Engineer: The target is a DUF2605 domain-containing protein from Cyanophyceae: MNHQADHTELLRTILKPLLEDFLYWFGRAKSLLENHDMPTLDTAEQADLLARIIGAHQEVMAAKTLFASLGEQVAVDLSVVNQWHQLVAECWTVSIAYHRSQDSTL

The starting binder is a nanobody: QVQLVESGGGLVQAGGSLRLSCAASGFTSGRPIMHWYRQAPGKEREWVAAISLSSGFAHYADSVKGRFTISRDNAKNTVYLQMNSLKPEDTAVYYCNVFEDYDDGSASDYWGQGTQVTVSS

Here is the predicted structure of the unmutated complex.
């Protein structure tokens, strides 16, 4: 059994779609925070979140480019992926709260 | 139009397990996020877990981490919440929710009707 083939399949089936999801959600969150005040954040918290989103978005773009360039055989550090996941969860929470505040006439 | 139907709730003894299902249809965006929320009597609705339908990756509230597992079956358009080691504190109506935002700055927020989970001591 080829240990390398097992890693490559895992990377392709899990990591590639995950990198695409990160790009999508960070891009959407960046646009939202640049154009609107979030009801759950003060000005400093929003600026901090936006800066972290911009940085993470750039990191994911670089990782996706490298992953594609190396035949989908390059691992990404799990601690970095976990940081991106935690940030995505923050983005979802903030975005959902914003849109729900707009959905009601409150 | 997205439609969500929860099922699988019931009465179970503490330490037991239940599996909730959320059958979904009508998605129009490419990257819906499916959530489970719960609401105990007299409390605010609380987020439990989320899963990306495109990547399958999941996130959990700290209170359920290690006990609950969210998963998807895209062929059946169904999301599951496997709840193990249930505690009386898990008693609530469980809601499936999908949130989508769109390129034009709009968003949609759809909820199911909920399914009751009761955990007896």
């Amino acid at each position: 059994m080829n240990h390398q083939a097992d890693h490559t399949e895992l990377l392709r089936t899990i990591l590639k779609p995950l990198l695409e999801d990160f790009l999508y959600w960070f891009g959407r969150a960046k646009s939202l925070l640049e154009n609107h005040d979030m009801p759950t954040l003060d000005t400093a918290e929003q600026a901090d979140l936006l800066a972290r989103i911009i940085g993470a978005h750039q990191e994911v773009m670089a990782a996706k480019t490298l992953f594609a360039s190396l035949g989908e055989q390059v691992a990404v550090d799990l601690s970095v992926v976990n940081q991106w996941h935690q940030l995505v969860a923050e983005c979802w929470t903030v975005s959902i709260a914003y849109h729900r505040s707009q959905d009601s006439t409150l | 139009q997205v439609q969500l139907v929860e099922s699988g709730g019931g009465l179970v003894q503490a330490g037991g397990s239940l599996r909730l299902s959320c059958a979904a249809s009508g998605f129009t965006s490419g990257r819906p996020i499916m959530h489970w929320y719960r609401q105990a009597p007299g409390k605010e609705r609380e987020w439990v877990a989320a899963i990306s339908l495109s990547s399958g990756f999941a996130h959990y509230a700290d209170s359920v981490k290690g006990r609950f597992t969210i998963s998807r079956d895209n062929a059946k358009n169904t999301v599951y919440l496997q709840m193990n080691s249930l505690k009386p504190e898990d008693t609530a109506v469980y809601y499936c929710n999908v949130f989508e935002d769109y390129d034009d700055g709009s968003a949609s927020d759809y909820w199911g009707q909920g399914t009751q989970v009761t955990v007896s001591s």

Where do they meet?

Analyst: On a helical target surface, where Tyr24, Trp25, Trp92 and Ile96 lie among the charged Asp21, Arg28 and Arg100. All three binder CDR loops take part, along with framework Tyr37. Numbering is sequential along each chain. Every structure and binding change here is computed, not measured.

Engineer: Binder Ile33 rests on target Trp25 and Trp92, and Phe57 on Leu18 and His85, while Ala58 has no lasting contact. Does p.Ile33Leu + p.Phe57Ile + p.Ala58Thr weaken binding?

Analyst: No, it is predicted to strengthen it, and this becomes the working design. Leu33 keeps both tryptophans, Ile57 meets target Leu18, Phe22 and Trp92, and Thr58 makes a backbone hydrogen bond with His85. Isoleucine may fit this hydrophobic patch better than a ring, though no substitution is isolated.

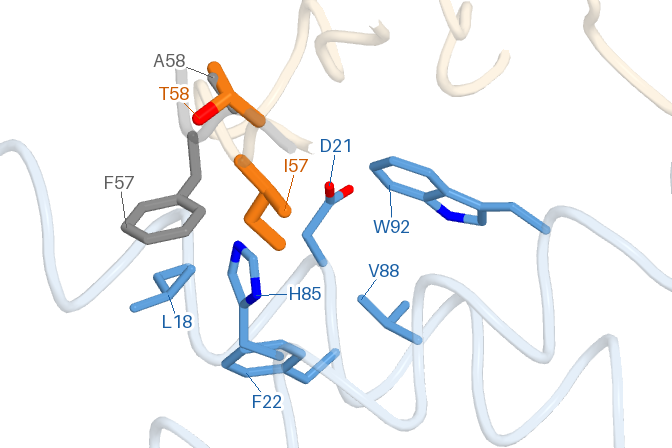
Binder p.Phe57Ile + p.Ala58Thr, old side chains gray and new orange, with target Leu18, Phe22, His85 and Trp92 in blue. Only one of the repeated predictions is pictured each time, with dashes for its possible hydrogen bonds; only those that persist from model to model count as bonds in the text.

Engineer: Binder Ser52 contacts target Asp21 and Trp92, Phe99 covers Ile96 and His99, and Asp103 pairs with Arg28. Estimate whether p.Ser52Arg + p.Phe99Asn + p.Asp103Val improves, impairs or maintains binding.

Analyst: It likely impairs it severely. No reliable structure emerges, but crowding at 52 and the loss of a ring and a salt bridge could all contribute.

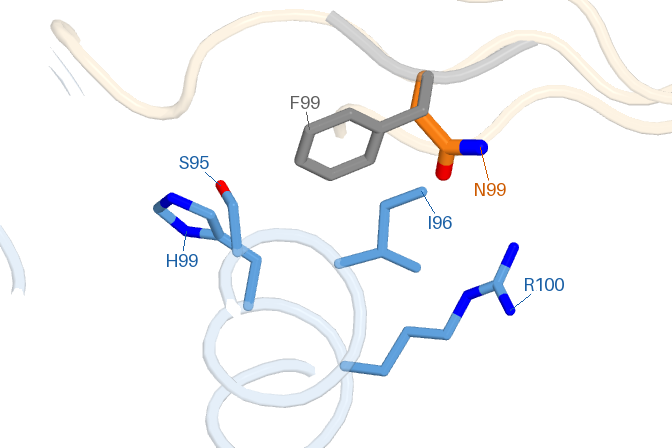
Binder p.Phe99Asn on the earlier pose, beside target Ile96 and His99.

Engineer: Binder Thr58 bonds to target His85, and His59 touches His85 and Ala89. What is the impact of p.Thr58Lys + p.His59Thr + p.Phe99Trp, which also replaces the ring on target Ile96?

Analyst: Negligible, most likely, so the working design stays. Trp99 adds target Trp25 and Ser95, and Thr59 meets Ala89 and Trp92, but hydrogen bonds to target His85 and Arg100 disappear. Gains and losses may cancel.

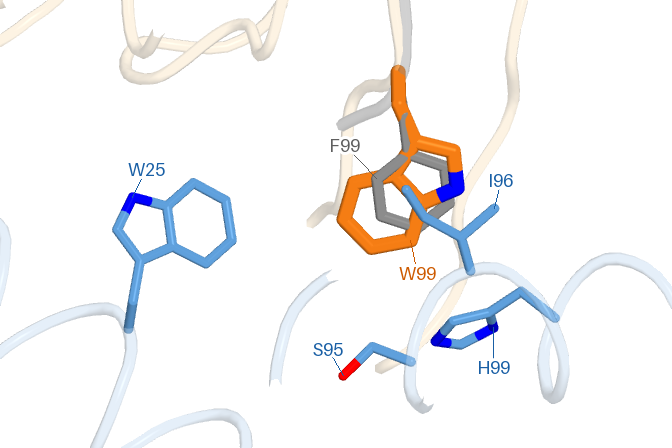
Binder p.Phe99Trp with target Trp25, Ser95, Ile96 and His99.

Engineer: Binder Arg31 lies on target Tyr24 and pairs with Asp21, as Asp103 does with Arg28. Is p.Arg31Tyr + p.Asp103Pro neutral?

Analyst: No, it is predicted to be beneficial, and both carry forward. Tyr31 lies against target Asp21, Tyr24 and Trp25, and binder Asp101 gains a hydrogen bond to Tyr24. Aromatic packing and a stiffer loop may outweigh the lost salt bridges.

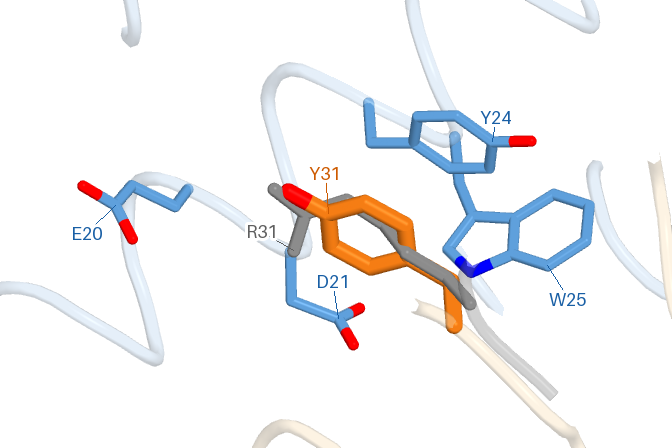
Binder p.Arg31Tyr with target Asp21, Tyr24 and Trp25.

Engineer: Binder Ser52 and Ser55 hydrogen-bond to target Asp21, which Tyr31 also touches. Would p.Tyr31His + p.Ser52Asp + p.Ser55Thr leave binding unaffected?

Analyst: No, predicted binding drops sharply. The binder shifts, and despite new hydrogen bonds to target Tyr24 and Trp25, those to Asp21 vanish. Binder Asp52 sits near that carboxylate and probably repels it.

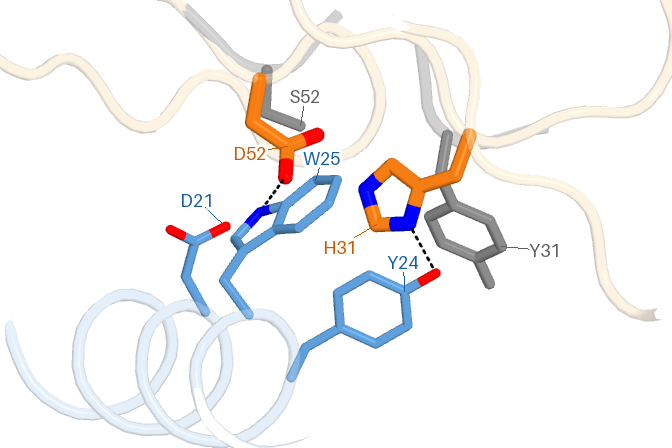
Binder p.Tyr31His + p.Ser52Asp near target Asp21, Tyr24 and Trp25, with the old binder overlaid on the new pose.

Engineer: Binder Tyr31 contacts target Tyr24 and Trp25, and Asp109 pairs with Arg100. What affinity change is expected for p.Tyr31Leu + p.Asp109Gly?

Analyst: A large predicted decrease, with no dependable structure. Glycine cannot keep the salt bridge, and leucine may replace the ring poorly.

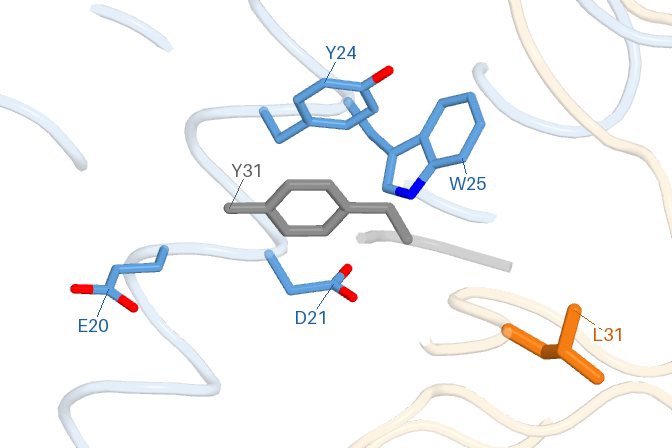
Binder p.Tyr31Leu on the earlier pose, beside target Tyr24 and Trp25.

Engineer: Binder Ser106 grazes target His99, while Tyr31 and Ser52 both contact Asp21. Does p.Tyr31Leu + p.Ser52Tyr + p.Ser106Trp make a weaker binder?

Analyst: Yes, far weaker in the prediction. Its placement is uncertain, but tyrosine may be too bulky for the serine's space.

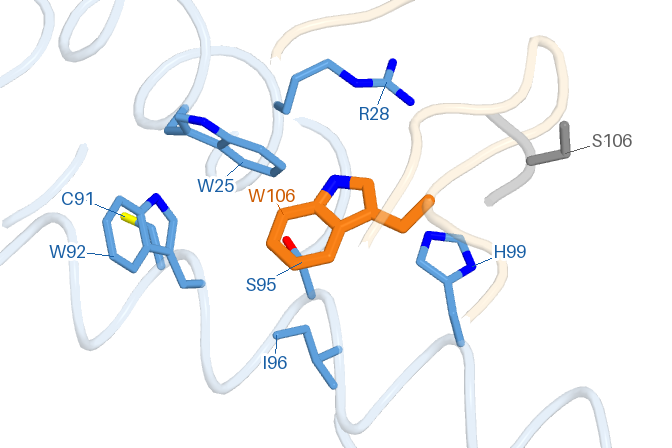
Binder p.Ser106Trp on the earlier pose, near target Trp25, Arg28 and His99.

Engineer: Binder Met34 has no stable contact, and Asp109 pairs with target Arg100. Does p.Met34Ile + p.Asp109Glu improve, impair or maintain binding?

Analyst: It likely improves it, and both join the working design. Glu109 keeps the salt bridge, and binder Ala107 gains a backbone hydrogen bond with target His99. The longer acid may let the loop settle, while Ile34, still without steady contact, could act indirectly.

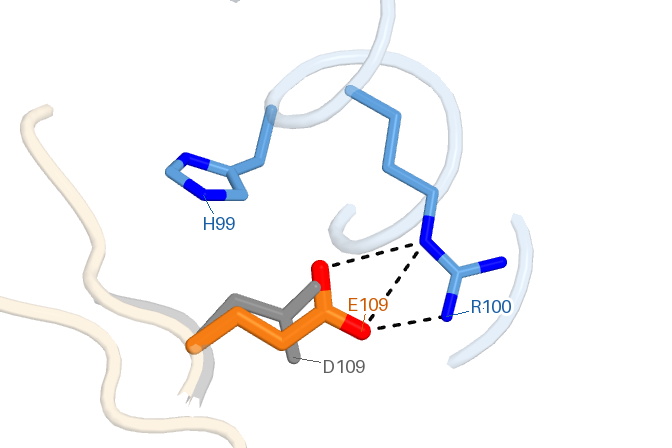
Binder p.Asp109Glu with target His99 and Arg100.

Engineer: Binder Leu33 touches target Trp25 and Trp92, Ser55 and Ile57 share Leu18 and Asp21, and Asp101 bonds to Tyr24 and Arg28. How would you describe the impact of p.Leu33Met + p.Ser55Pro + p.Ile57Leu + p.Asp101Ser?

Analyst: Strongly negative, most likely. The new contacts are unresolved, but losing the hydroxyl at 55 and the charge at 101 may remove polar anchors.

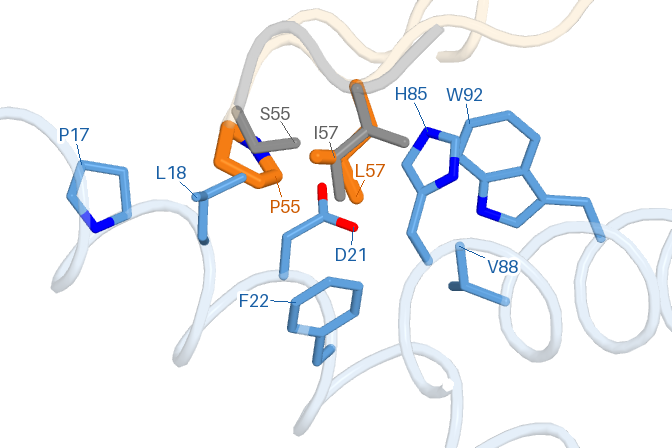
Binder p.Ser55Pro + p.Ile57Leu on the earlier pose, beside target Leu18, Asp21 and Phe22.

Engineer: Binder Leu33 and Ala50 meet target Trp92, Tyr102 brushes Tyr24 and Arg28, and Pro103 has no steady partner. Is p.Leu33Phe + p.Ala50Phe + p.Tyr102Lys + p.Pro103Thr neutral?

Analyst: No, it is predicted to be very detrimental, and no trustworthy complex results. Two added rings may crowd target Trp92.

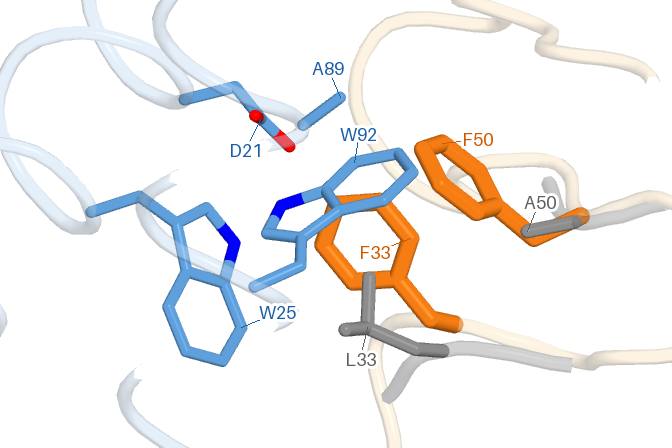
Binder p.Leu33Phe + p.Ala50Phe on the earlier pose, beside target Trp25 and Trp92.

Engineer: Binder Ser54 hydrogen-bonds to target Asp21, Phe99 and Ala107 touch His99, and Pro103 remains free. Is it true that p.Ser54Asp + p.Phe99Tyr + p.Pro103Gln + p.Ala107Lys leaves binding unaffected?

Analyst: No, modelled binding falls steeply. Without a reliable structure, repulsion between binder Asp54 and target Asp21 is only one plausible cause.

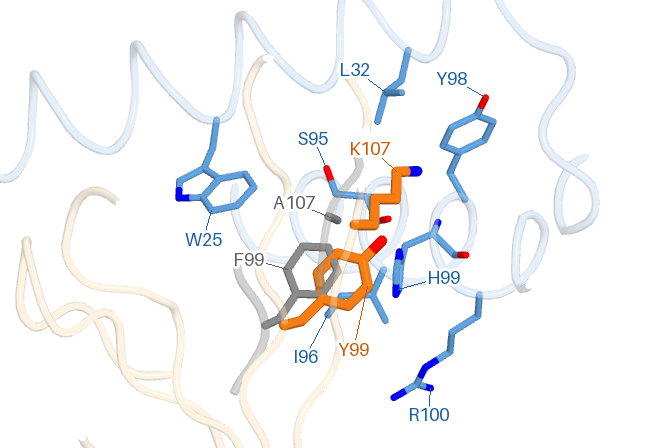
Binder p.Phe99Tyr + p.Ala107Lys on the earlier pose, near target Ile96 and His99.

Engineer: Binder Leu33 and Phe99 share target Trp25, and Ser54 bonds to Asp21. What is the expected affinity change for p.Leu33Glu + p.Ser54Ala + p.Phe99Ile?

Analyst: A large decrease is expected. The geometry is unclear, but burying a charge against the target's tryptophans is probably costly.

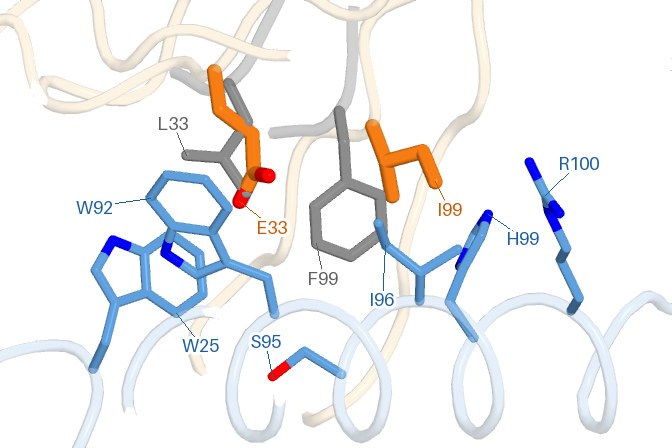
Binder p.Leu33Glu + p.Phe99Ile on the earlier pose, beside target Trp25, Trp92 and Ile96.

Engineer: Binder Phe99 spans target Trp25, Ser95, Ile96 and His99, while Gly105 skims Arg28. Does p.Phe99Leu + p.Gly105Asp weaken binding?

Analyst: Yes, it is predicted to be weaker. Asp105 gains a salt bridge to target Arg28 and hydrogen bonds to target Ser31 and His36, but Leu99 loses Trp25 and Ser95, and packing on target Trp92 thins. New polar contacts apparently cannot repay a looser core.

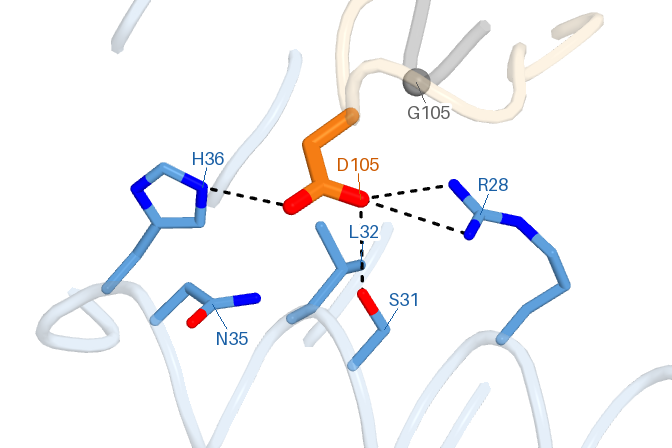
Binder p.Gly105Asp with target Arg28, Ser31, Leu32 and His36.

Engineer: Binder Pro32 and Ser106 lack steady contacts, Ser54 bonds to target Asp21, and Ser108 grazes His99. What is your estimate for p.Pro32Val + p.Ser54Leu + p.Ser106Thr + p.Ser108Tyr?

Analyst: It likely improves binding, and all four carry forward. Leu54 trades its hydrogen bond for packing against target Asp21, while the other three make little or no contact. Binder Tyr102 and Pro103 now engage target Tyr24, so the gain may partly reflect resettled loops.

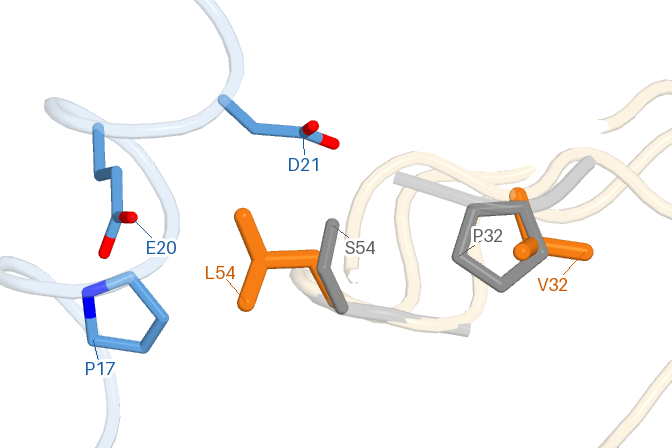
Binder p.Pro32Val + p.Ser54Leu with target Pro17, Glu20 and Asp21.

Engineer: Binder Tyr31, Asp101 and Pro103 gather around target Tyr24, Asp101 also pairs with Arg28, and Ala107 brushes His99. What impact does p.Tyr31Phe + p.Asp101Val + p.Pro103Arg + p.Ala107Arg have?

Analyst: Strongly negative, most likely, with no clear binding arrangement. Removing an acid and adding arginines probably suits the positive surface around target Arg28 poorly.

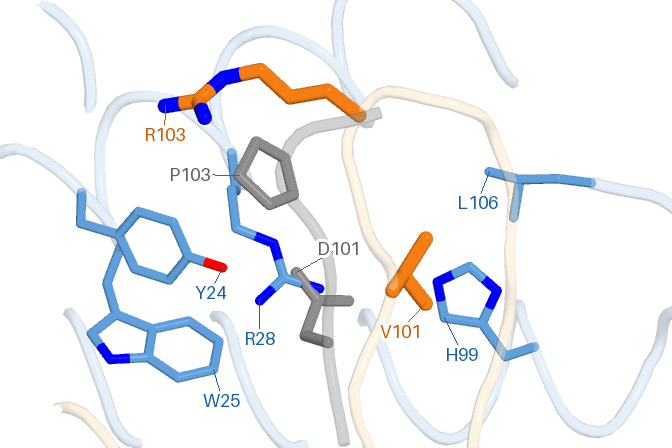
Binder p.Asp101Val + p.Pro103Arg with target Tyr24, Trp25 and Arg28.

Engineer: Binder Ile57 nestles among target Leu18, Phe22 and Trp92, and Asn97 just reaches Arg100. Is p.Ile57Lys + p.Asn97Trp neutral?

Analyst: No, it is predicted to be highly detrimental. The contacts are uncertain, but lysine would bring charge into a hydrophobic patch, and tryptophan may not fit.

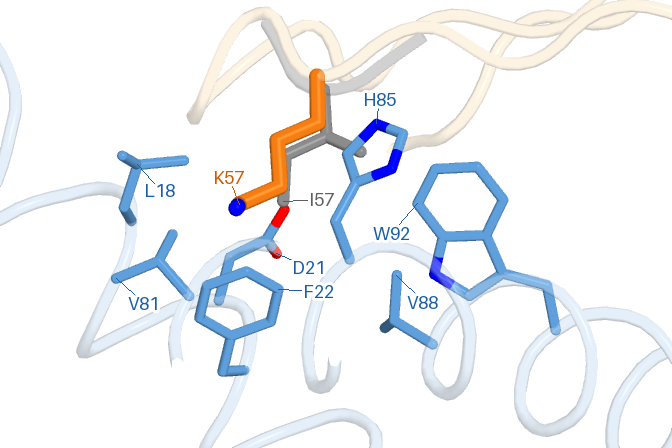
Binder p.Ile57Lys on the earlier pose, among target Leu18, Phe22 and Trp92.

Engineer: Binder Ser52 bonds to target Asp21 and touches Trp92, and Pro103 rests on Tyr24. Would p.Ser52Asn + p.Pro103Ser leave binding unaffected?

Analyst: No, computed binding drops greatly, leaving no dependable structure. Every trial replacing Ser52 fares badly, suggesting a tight space, though other substitutions always accompany it.

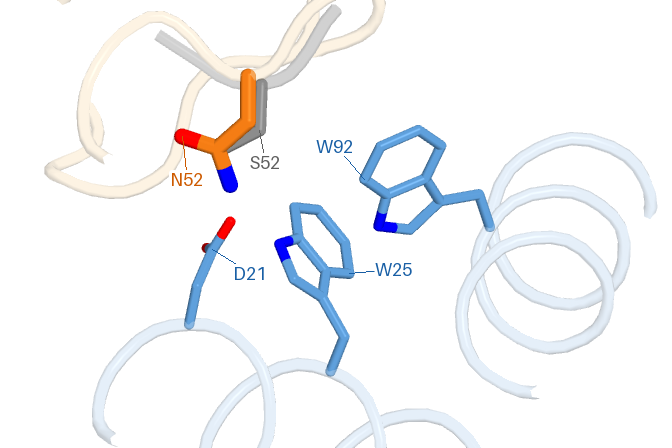
Binder p.Ser52Asn on the earlier pose, beside target Asp21, Trp25 and Trp92.

Engineer: Which design is best overall?

Analyst: The working design, carrying p.Arg31Tyr + p.Pro32Val + p.Ile33Leu + p.Met34Ile + p.Ser54Leu + p.Phe57Ile + p.Ala58Thr + p.Asp103Pro + p.Ser106Thr + p.Ser108Tyr + p.Asp109Glu. It is predicted to bind far better than the start, with a confidently modelled interface: QVQLVESGGGLVQAGGSLRLSCAASGFTSGYVLIHWYRQAPGKEREWVAAISLLSGITHYADSVKGRFTISRDNAKNTVYLQMNSLKPEDTAVYYCNVFEDYPDGTAYEYWGQGTQVTVSS

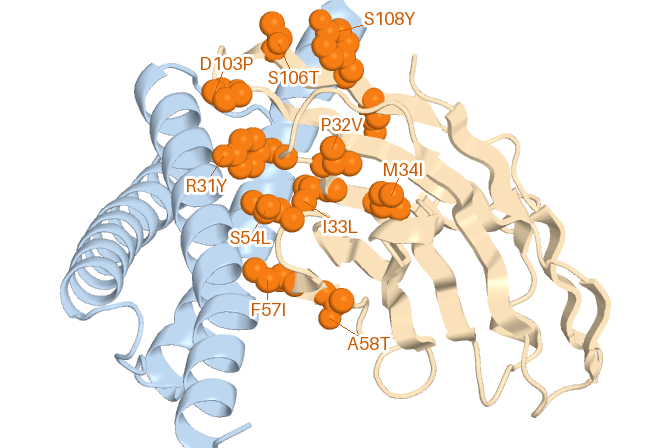
The final complex, target pale blue and binder pale orange, with side chains that differ from the start as orange spheres.

Engineer: What does this target want from a binder?

Analyst: The predictions favor a closely fitted hydrophobic core: binder Leu33, a small Ala50 and Ile57 around target Trp92, and an aromatic Phe99 spanning target Trp25 and Ile96. Binder Tyr31 and Pro103 cover target Tyr24. Around this core, they favor small hydroxyl side chains at binder 52 and 55 for target Asp21, and acids at binder 101 and 109 for target Arg28 and Arg100.

They disfavor charge at binder 33 or 57, bulk at 50 or 52, a smaller residue at 99, acids facing target Asp21 and extra arginines near target Arg28. Since every trial combines substitutions, each preference remains an inference.